Target, a coenzyme Q-binding protein COQ10 START domain-containing protein from Actinomycetota: MPLIEETINVQMSTVELFPIISDFEKYPDMMADVKKVTILERGAGYTVSEWINEIDGRVIKWVEKDLIKPEENRIDFEQVKGDLKTFEGFWQLDEAGDDTKITFSISFEFGIPMLAPLLHPLLSKKLRENMKQMLADIKIKAEGQVAGIVE

Starting design, a 93-residue minibinder: GLEEKAKRVKRAIKDVKAFIKKYTAKAEAAEAELLISGGGDPALQKKFDSLENYVRNKKLDLSLLEELYERVVARIANGETIDPDEEDEAALQ

Computed backbone of the complex, before any changes:
């Protein structure tokens, strides 16, 4: 089961950044690859949401449950319905002086085991580039808010 | 090498297309049963939903396999050879 992990440094405190990371409905506004996010359910410490993303020209749709853990600066998520057999991961924010280090981690699997060795490298590469872009989009949005230069 | 990888990918495409055909027919049959029941039977709804989701998962697999095949064929046409890391992954099958 492939594990993909990407990090970025953002010039914003964790206290300020965590609300940005956890506001999933705003992702389409700041991320080109996130086309639509619809909150289906909100509860104590969690959300269930429907996601429509475009990854390298493919529209991918899924329903995701997110466990929002502000005291740990962490969001754990898993696919509850979607185009892959499994899709799960986390967001972790760690203090780095006045800045924040974001760790974004995803693991996934295909339903047919014979396809895994053939398709893991291709999908992992596409997903890694998508994750890097999402992190870069967050950085631009967050740092623009601090500087008052980019909306 | 790459020619062997291309053959493996092409065989996988054939297999996934057969799965899609088989399970599309099953999903259509389940949909017909649901319609006859008036659409309120939870067990028939769950059966149809599961088959429809399986077909969608396989269509994603097929799309990725077709892209992989085109990439491998292009590399062969360019005179490329298989990457050592890529050969190691193929050997783990």
């Amino acid at each position: 089961m492939p594990l993909i992990e990407e990090t970025i440094n953002v010039q914003m405190s964790t206290v300020e950044l965590f609300p940005i990371i956890s506001d999933f409905e705003k992702y389409p506004d700041m991320m080109a690859d996130v086309k639509k996010v619809t909150i289906l359910e909100r509860g104590a410490g969690y959300t269930v949401s429907e996601w429509i993303n475009e990854i390298d020209g493919r529209v991918i749709k899924w329903v995701e449950k997110d466990l929002i853990k502000p005291e740990e600066n962490r969001i754990d998520f898993e696919q509850v319905k979607g185009d892959l057999k499994t899709f799960e991961g986390f967001w972790q924010l760690d203090e780095a002086g006045d800045d924040t280090k974001i760790t974004f981690s995803i693991s996934f699997e295909f339903g047919i085991p014979m396809l895994a060795p053939l398709l893991h490298p291709l999908l992992s590469k596409k997903l890694r580039e998508n994750m890097k872009q999402m992190l870069a989009d967050i950085k631009i949005k967050a740092e623009g808010q601090v500087a008052g230069i980019v909306e | 090498g790459l020619e062997e990888k291309a053959k493996r990918v092409k065989r996988a495409i054939k297999d996934v297309k057969a799965f899609i055909k088989k399970y599309t027919a099953k999903a259509e049959a389940a949909e017909a049963e649901l319609l006859i029941s008036g659409g309120g039977d939870p067990a028939l709804q769950k059966k149809f939903d599961s088959l429809e989701n399986y077909v969608r998962n396989k269509k994603l697999d097929l799309s990725l396999l077709e892209e992989l095949y085109e990439r491998v064929v292009a590399r062969i046409a360019n005179g490329e050879t298989i990457d050592p890391d890529e050969e190691d992954e193929a050997a783990l099958q």

The site on the target combines a largely hydrophobic helical stretch (L115, L118, L119, L122), a loop from F110 to I112, and a more polar segment from K81 to K85, with the charged D56, R58 and K126 nearby. The binder meets it mainly through its second helix. Every structure and binding effect described here comes from computation, and none has been measured. Each design is compared with the working design, the best one so far, beginning with the starting sequence.

## Design 1: L64I

What happens when L64, in the binder's second helix, becomes its isomer isoleucine?

Prediction: L64I scores far below the working design and is dropped. L64 lies against target F110, L119 and L122 and the long side chains of R58 and K126. With isoleucine, the binder cannot be placed reliably on the target. Both residues are equally large and hydrophobic, so shape probably matters here: isoleucine branches closer to the backbone.

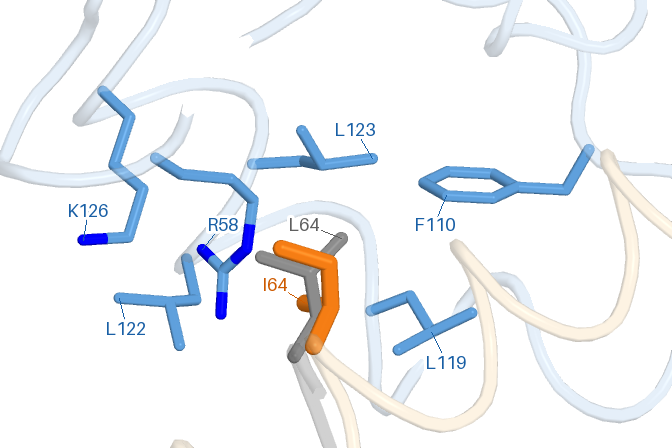
L64I is shown with the old side chain in gray, the new one in orange, and target R58, F110, L119, L122, L123 and K126 in blue. Dashes in these pictures mark polar contacts in a single prediction; the text follows the consensus of the predictions, so the two can differ.

## Design 2: Q93Y

Does an aromatic ring at the binder's last residue make a difference?

Prediction: Q93Y scores about level with the working design and is not kept. Q93 touches target P117, whereas tyrosine meets target M114, L115 and L118; meanwhile binder L64 loses contact with target L122. This terminal loop may be too mobile for its new contacts to add much.

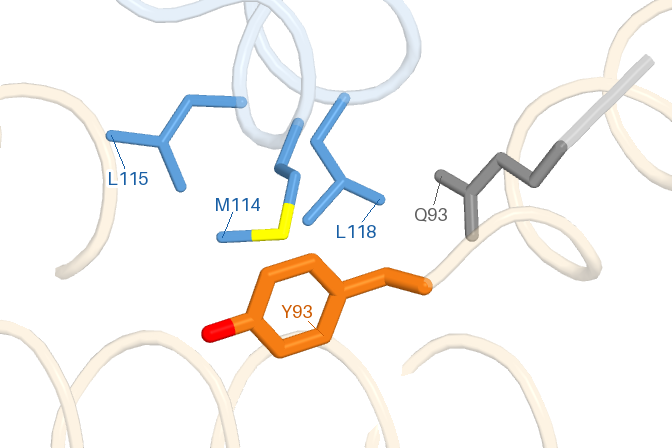
Q93Y is shown beside target M114, L115 and L118, with the old binder laid onto the new pose.

## Design 3: L60F

How does the binder fare with phenylalanine in place of L60 in its second helix?

Prediction: The L60F variant is predicted to bind more tightly and becomes the working design. Leucine rests against target D83 and L84; phenylalanine keeps both and also reaches target R58 and I60. Binder R56 now touches target G82, binder N57 hydrogen-bonds to that residue's backbone instead of touching target D83, and binder R8 meets target L118, although binder L64 leaves target L122. The broader ring seems to fill this space more fully.

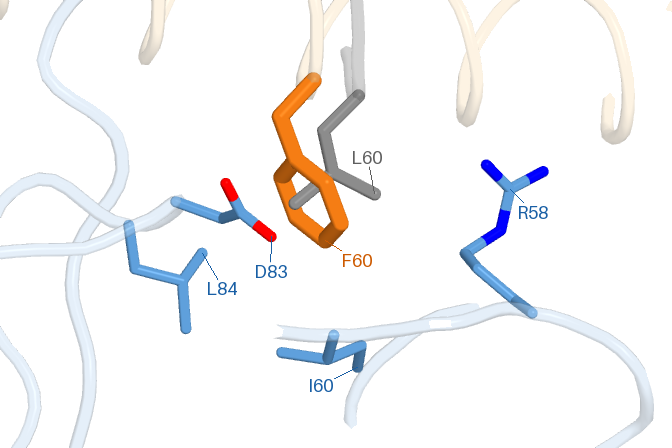
L60F is shown among target R58, I60, D83 and L84.

## Design 4: V16M

What follows from lengthening V16, in the binder's first helix, to methionine?

Prediction: V16M is predicted to be harmful, so valine stays. Methionine keeps valine's contact with target L115 and adds target I112. However, binder D61 shifts from target L115 to L119, and binder R8 and D85 lose target L118 and P121, respectively. The longer side chain may nudge the binder out of a better overall fit.

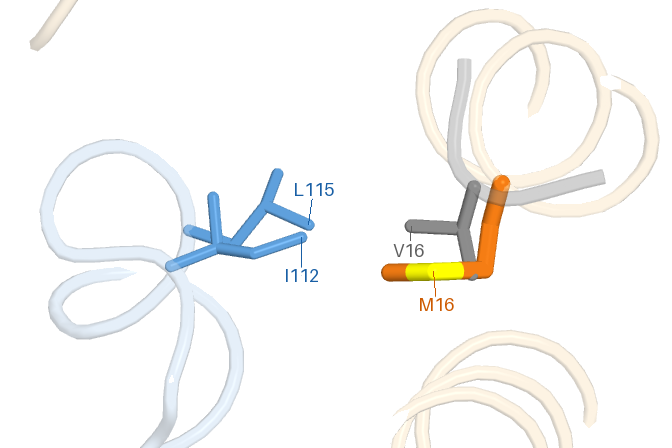
V16M is shown next to target I112 and L115.

## Design 5: L64K

What does a positively charged lysine do at binder position 64?

Prediction: L64K scores far below the working design, which keeps leucine. L64 is now surrounded by target R58, F110, L119 and L123, while the lysine variant yields no dependable model of the complex. Burying a charge among hydrophobic residues, beside an arginine of the same sign, is likely to be costly.

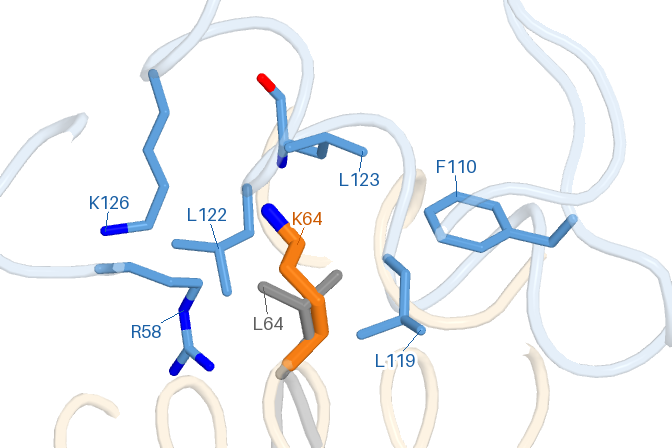
L64K is laid onto the earlier design's pose, among target R58, F110, L119, L122, L123 and K126.

## Design 6: L68H

How does histidine compare with L68, one turn further along the binder's second helix?

Prediction: With L68H the binder is predicted to bind much more weakly, and the change is discarded. Leucine contacts target L118, whereas histidine meets target L122. Contacts rearrange elsewhere too: binder K58 and D61 gain hydrogen bonds to the backbone of target G111, but binder R8, F19 and D61 lose target L118, I112 and L115, respectively. A polar ring is probably a poor partner for this leucine-rich surface.

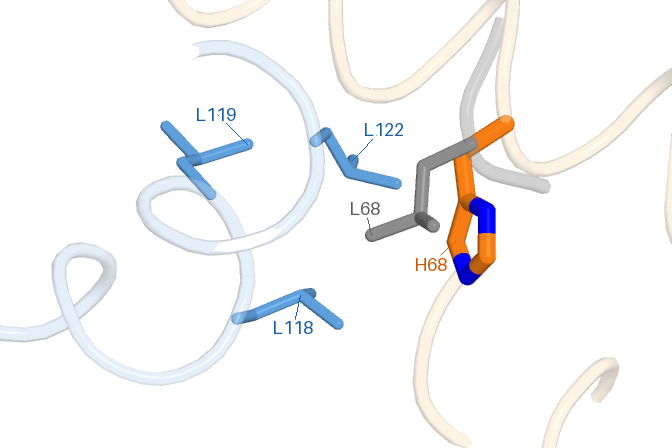
L68H is shown with target L118, L119 and L122.

## Design 7: D15Y

What is the effect of replacing D15, in the binder's first helix, with tyrosine?

Prediction: D15Y is predicted to be harmless, but brings no gain and is not carried forward. Aspartate only grazes target M114, while tyrosine lies against both target I112 and M114. The contacts do not explain why this extra packing goes unrewarded.

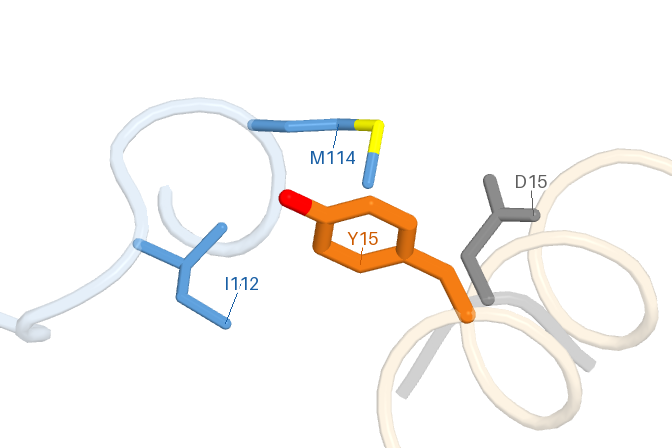
D15Y is shown beside target I112 and M114.

## Design 8: F19L and S63A

What if F19 in the binder's first helix becomes leucine while S63 in the second becomes alanine?

Prediction: F19L with S63A scores about the same as the working design, which stays as it is. Leucine retains little of phenylalanine's contact with target I112, and alanine gives up serine's hydrogen bonding to target R58. Binder R8 and D85 also lose target L118 and P121. These interactions appear dispensable, though the two changes could be offsetting each other.

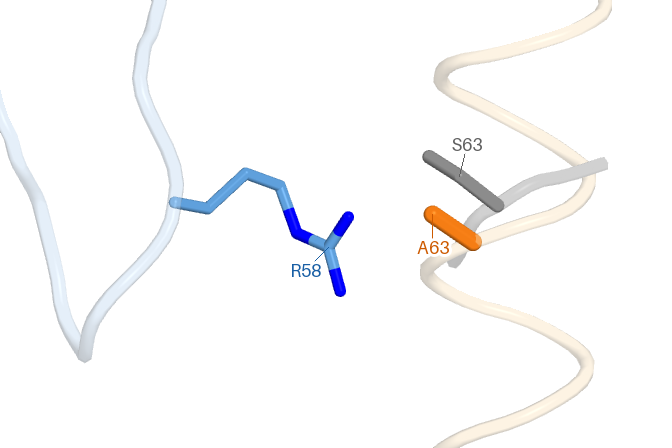
S63A is shown with target R58.

## Design 9: F60I

How does isoleucine perform in place of the binder's F60?

Prediction: F60I scores below the working design, so phenylalanine remains. The ring sits against target R58, I60, D83 and L84, whereas isoleucine only brushes target V59, I60 and D83. Binder R56 and N57 lose their hold on target G82, and binder L64 trades target F110 for K126. The smaller, branched side chain probably leaves the space underfilled.

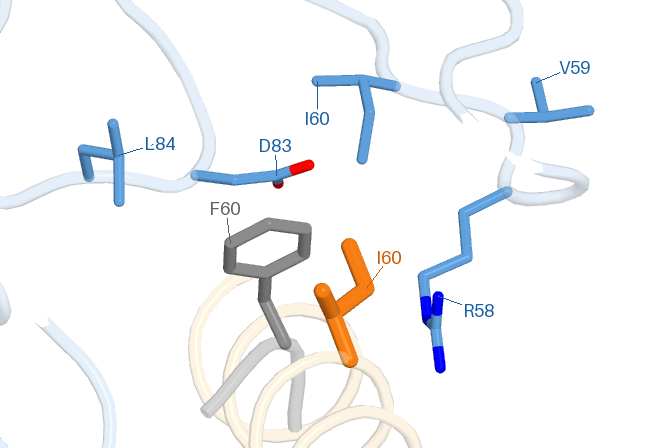
Binder change F60I is shown among target R58, V59, I60, D83 and L84.

## Design 10: E67W

What happens when E67, in the binder's second helix, gives way to tryptophan?

Prediction: The E67W variant is predicted to bind more weakly and is set aside. Glutamate forms salt bridges with target R58 and K126, despite lying near the negative target D56. Tryptophan touches all of these and target L122, but carries no charge. The salt bridges seem to be worth more than added bulk and relief from repulsion.

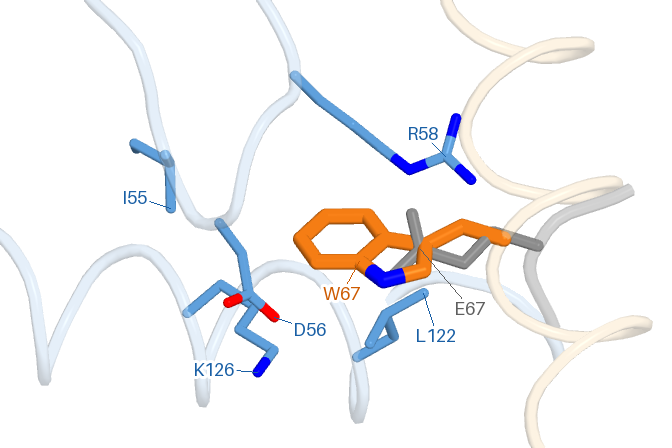
E67W is shown with target I55, D56, R58, L122 and K126.

## Design 11: F19L and N53E

How does F19L fare when paired with N53E in the binder's second helix?

Prediction: Together, F19L and N53E are predicted to be helpful, and both enter the working design. L19 again has only a faint contact with target I112. N53 skims target G82 and E53 skims target K81 as well, while binder R56 loses contact with G82. Glutamate might be attracted to target K81, but the contacts do not clearly explain the gain, and neither change is tested alone.

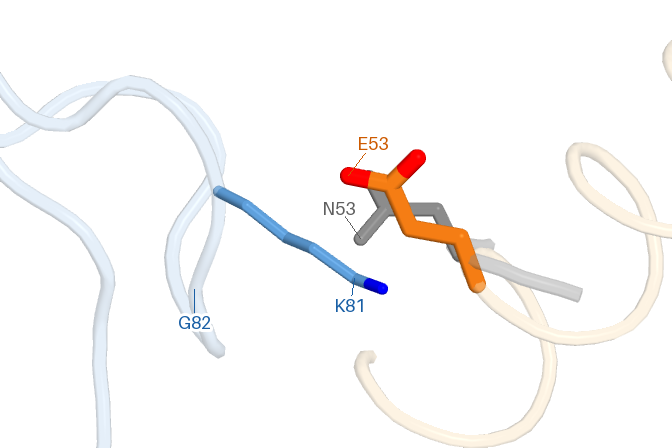
N53E is shown near target K81 and G82.

## Design 12: F60G and R71H

What results from putting glycine at 60 and histidine at 71, both in the binder's second helix?

Prediction: F60G with R71H scores far below the working design, and neither is kept. Beforehand, F60 contacts target I60, D83 and L84, while R71 forms a salt bridge with target D56 and touches target L122. Afterwards, no trustworthy binding arrangement emerges. Glycine removes the ring and may loosen the helix, and histidine probably cannot sustain the salt bridge, but their shares of the loss cannot be separated.

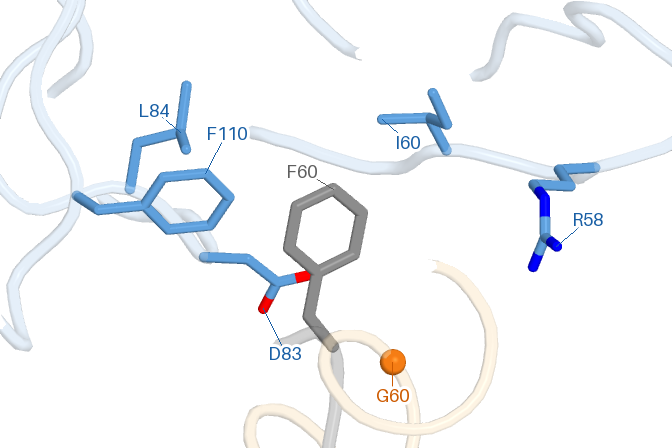
F60G is shown with target R58, I60, D83, L84 and F110.

## Design 13: L64F and E67Y

What do aromatic side chains at both binder positions 64 and 67 do?

Prediction: The combination of L64F and E67Y is predicted to be very harmful and is rejected. F64 keeps leucine's contacts with target F110 and L119, leaves target R58, and adds target L122 and L123. Y67 hydrogen-bonds to target D56 and touches target R58 and L122, but the salt bridges of E67 vanish, as does the one from binder R71 to target D56. Lost charge pairing, crowding at 64, or both could be responsible.

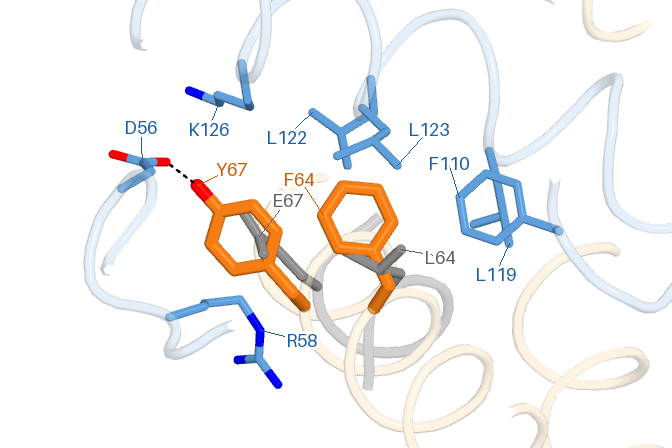
L64F and E67Y are shown among target D56, R58, F110, L119, L122, L123 and K126.

## Design 14: F60H

How does histidine's ring compare with phenylalanine's at binder position 60?

Prediction: The F60H variant is predicted to bind much more weakly, so F60 stays. Histidine still meets target D83 and L84 but no longer reaches target I60. Target R58 loses both its contact with binder L64 and its salt bridge with binder E67, and binder V16 leaves target L115. This suggests that a ring is not enough, and that size and hydrophobicity also count.

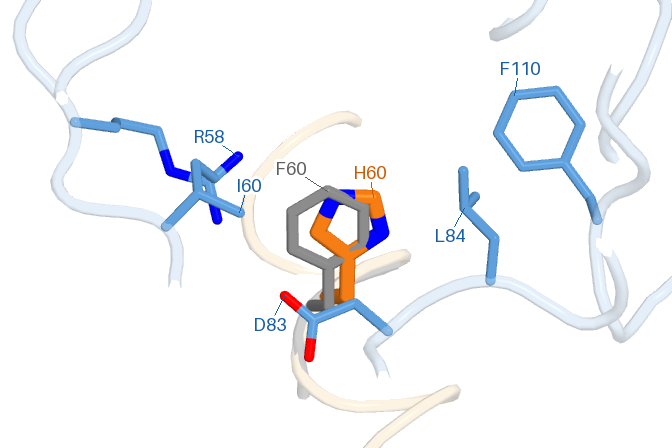
F60H is shown beside target R58, I60, D83, L84 and F110.

## Design 15: K58I

What comes of exchanging K58, in the binder's second helix, for isoleucine?

Prediction: K58I scores above the working design and is adopted. Lysine contacts target I112, and isoleucine contacts target G111 as well. Binder V16 moves from target L115 to I112, binder R56 touches target K81 and hydrogen-bonds to the backbone of target G82, and binder L64 leaves target R58. An uncharged, hydrophobic side chain plausibly suits the nonpolar loop around target I112 better than lysine does.

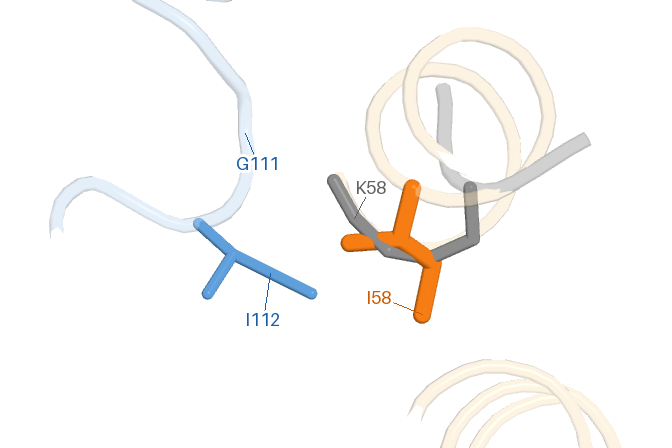
K58I is shown next to target G111 and I112.

## The final design

The best design overall carries F19L, N53E, K58I and L60F. It scores far above the starting design, and its interface is modelled with confidence.

Final sequence: GLEEKAKRVKRAIKDVKALIKKYTAKAEAAEAELLISGGGDPALQKKFDSLEEYVRNIKFDLSLLEELYERVVARIANGETIDPDEEDEAALQ

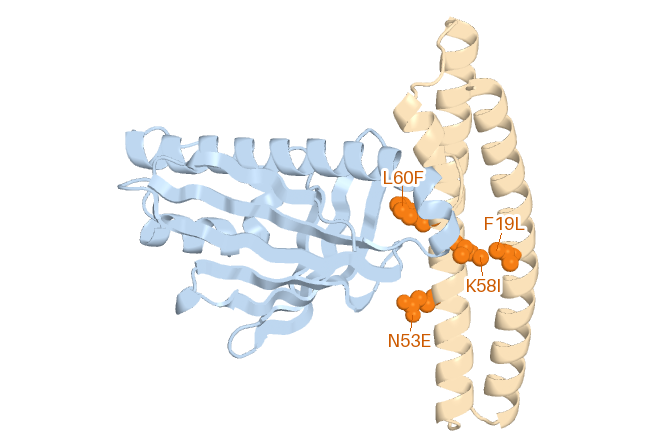
The whole final complex is shown with the target in pale blue, the binder in pale orange, and side chains that differ from the start as orange spheres.

## What this target wants from a binder

The predictions favor a helix with a closely fitted hydrophobic face. At binder position 60, facing target R58, D83 and L84, phenylalanine does better than leucine, isoleucine or histidine. Leucine is favored at 64, against target F110 and L119, and at 68, against target L118. Isoleucine is preferred to lysine at 58, beside target G111 and I112.

Around that face, the predictions favor glutamate at binder position 67, paired with target R58 and K126. In the final model, binder R56, N57 and D61 hydrogen-bond to the target's backbone, binder L65 meets target L115 and L119, and binder R71 pairs with target D56, though none of these is varied alone. Binder L19 and E53 are supported only as a pair.

The changes to avoid in the binder, by these predictions, are isoleucine or lysine at 64, histidine at 60 or 68, isoleucine at 60, tryptophan at 67 and methionine at 16, along with the pairs F60G with R71H and L64F with E67Y. Tyrosine at 15 or 93 adds contact with no predicted benefit, so fit and chemistry along the second helix appear to matter more than simply touching more of the target.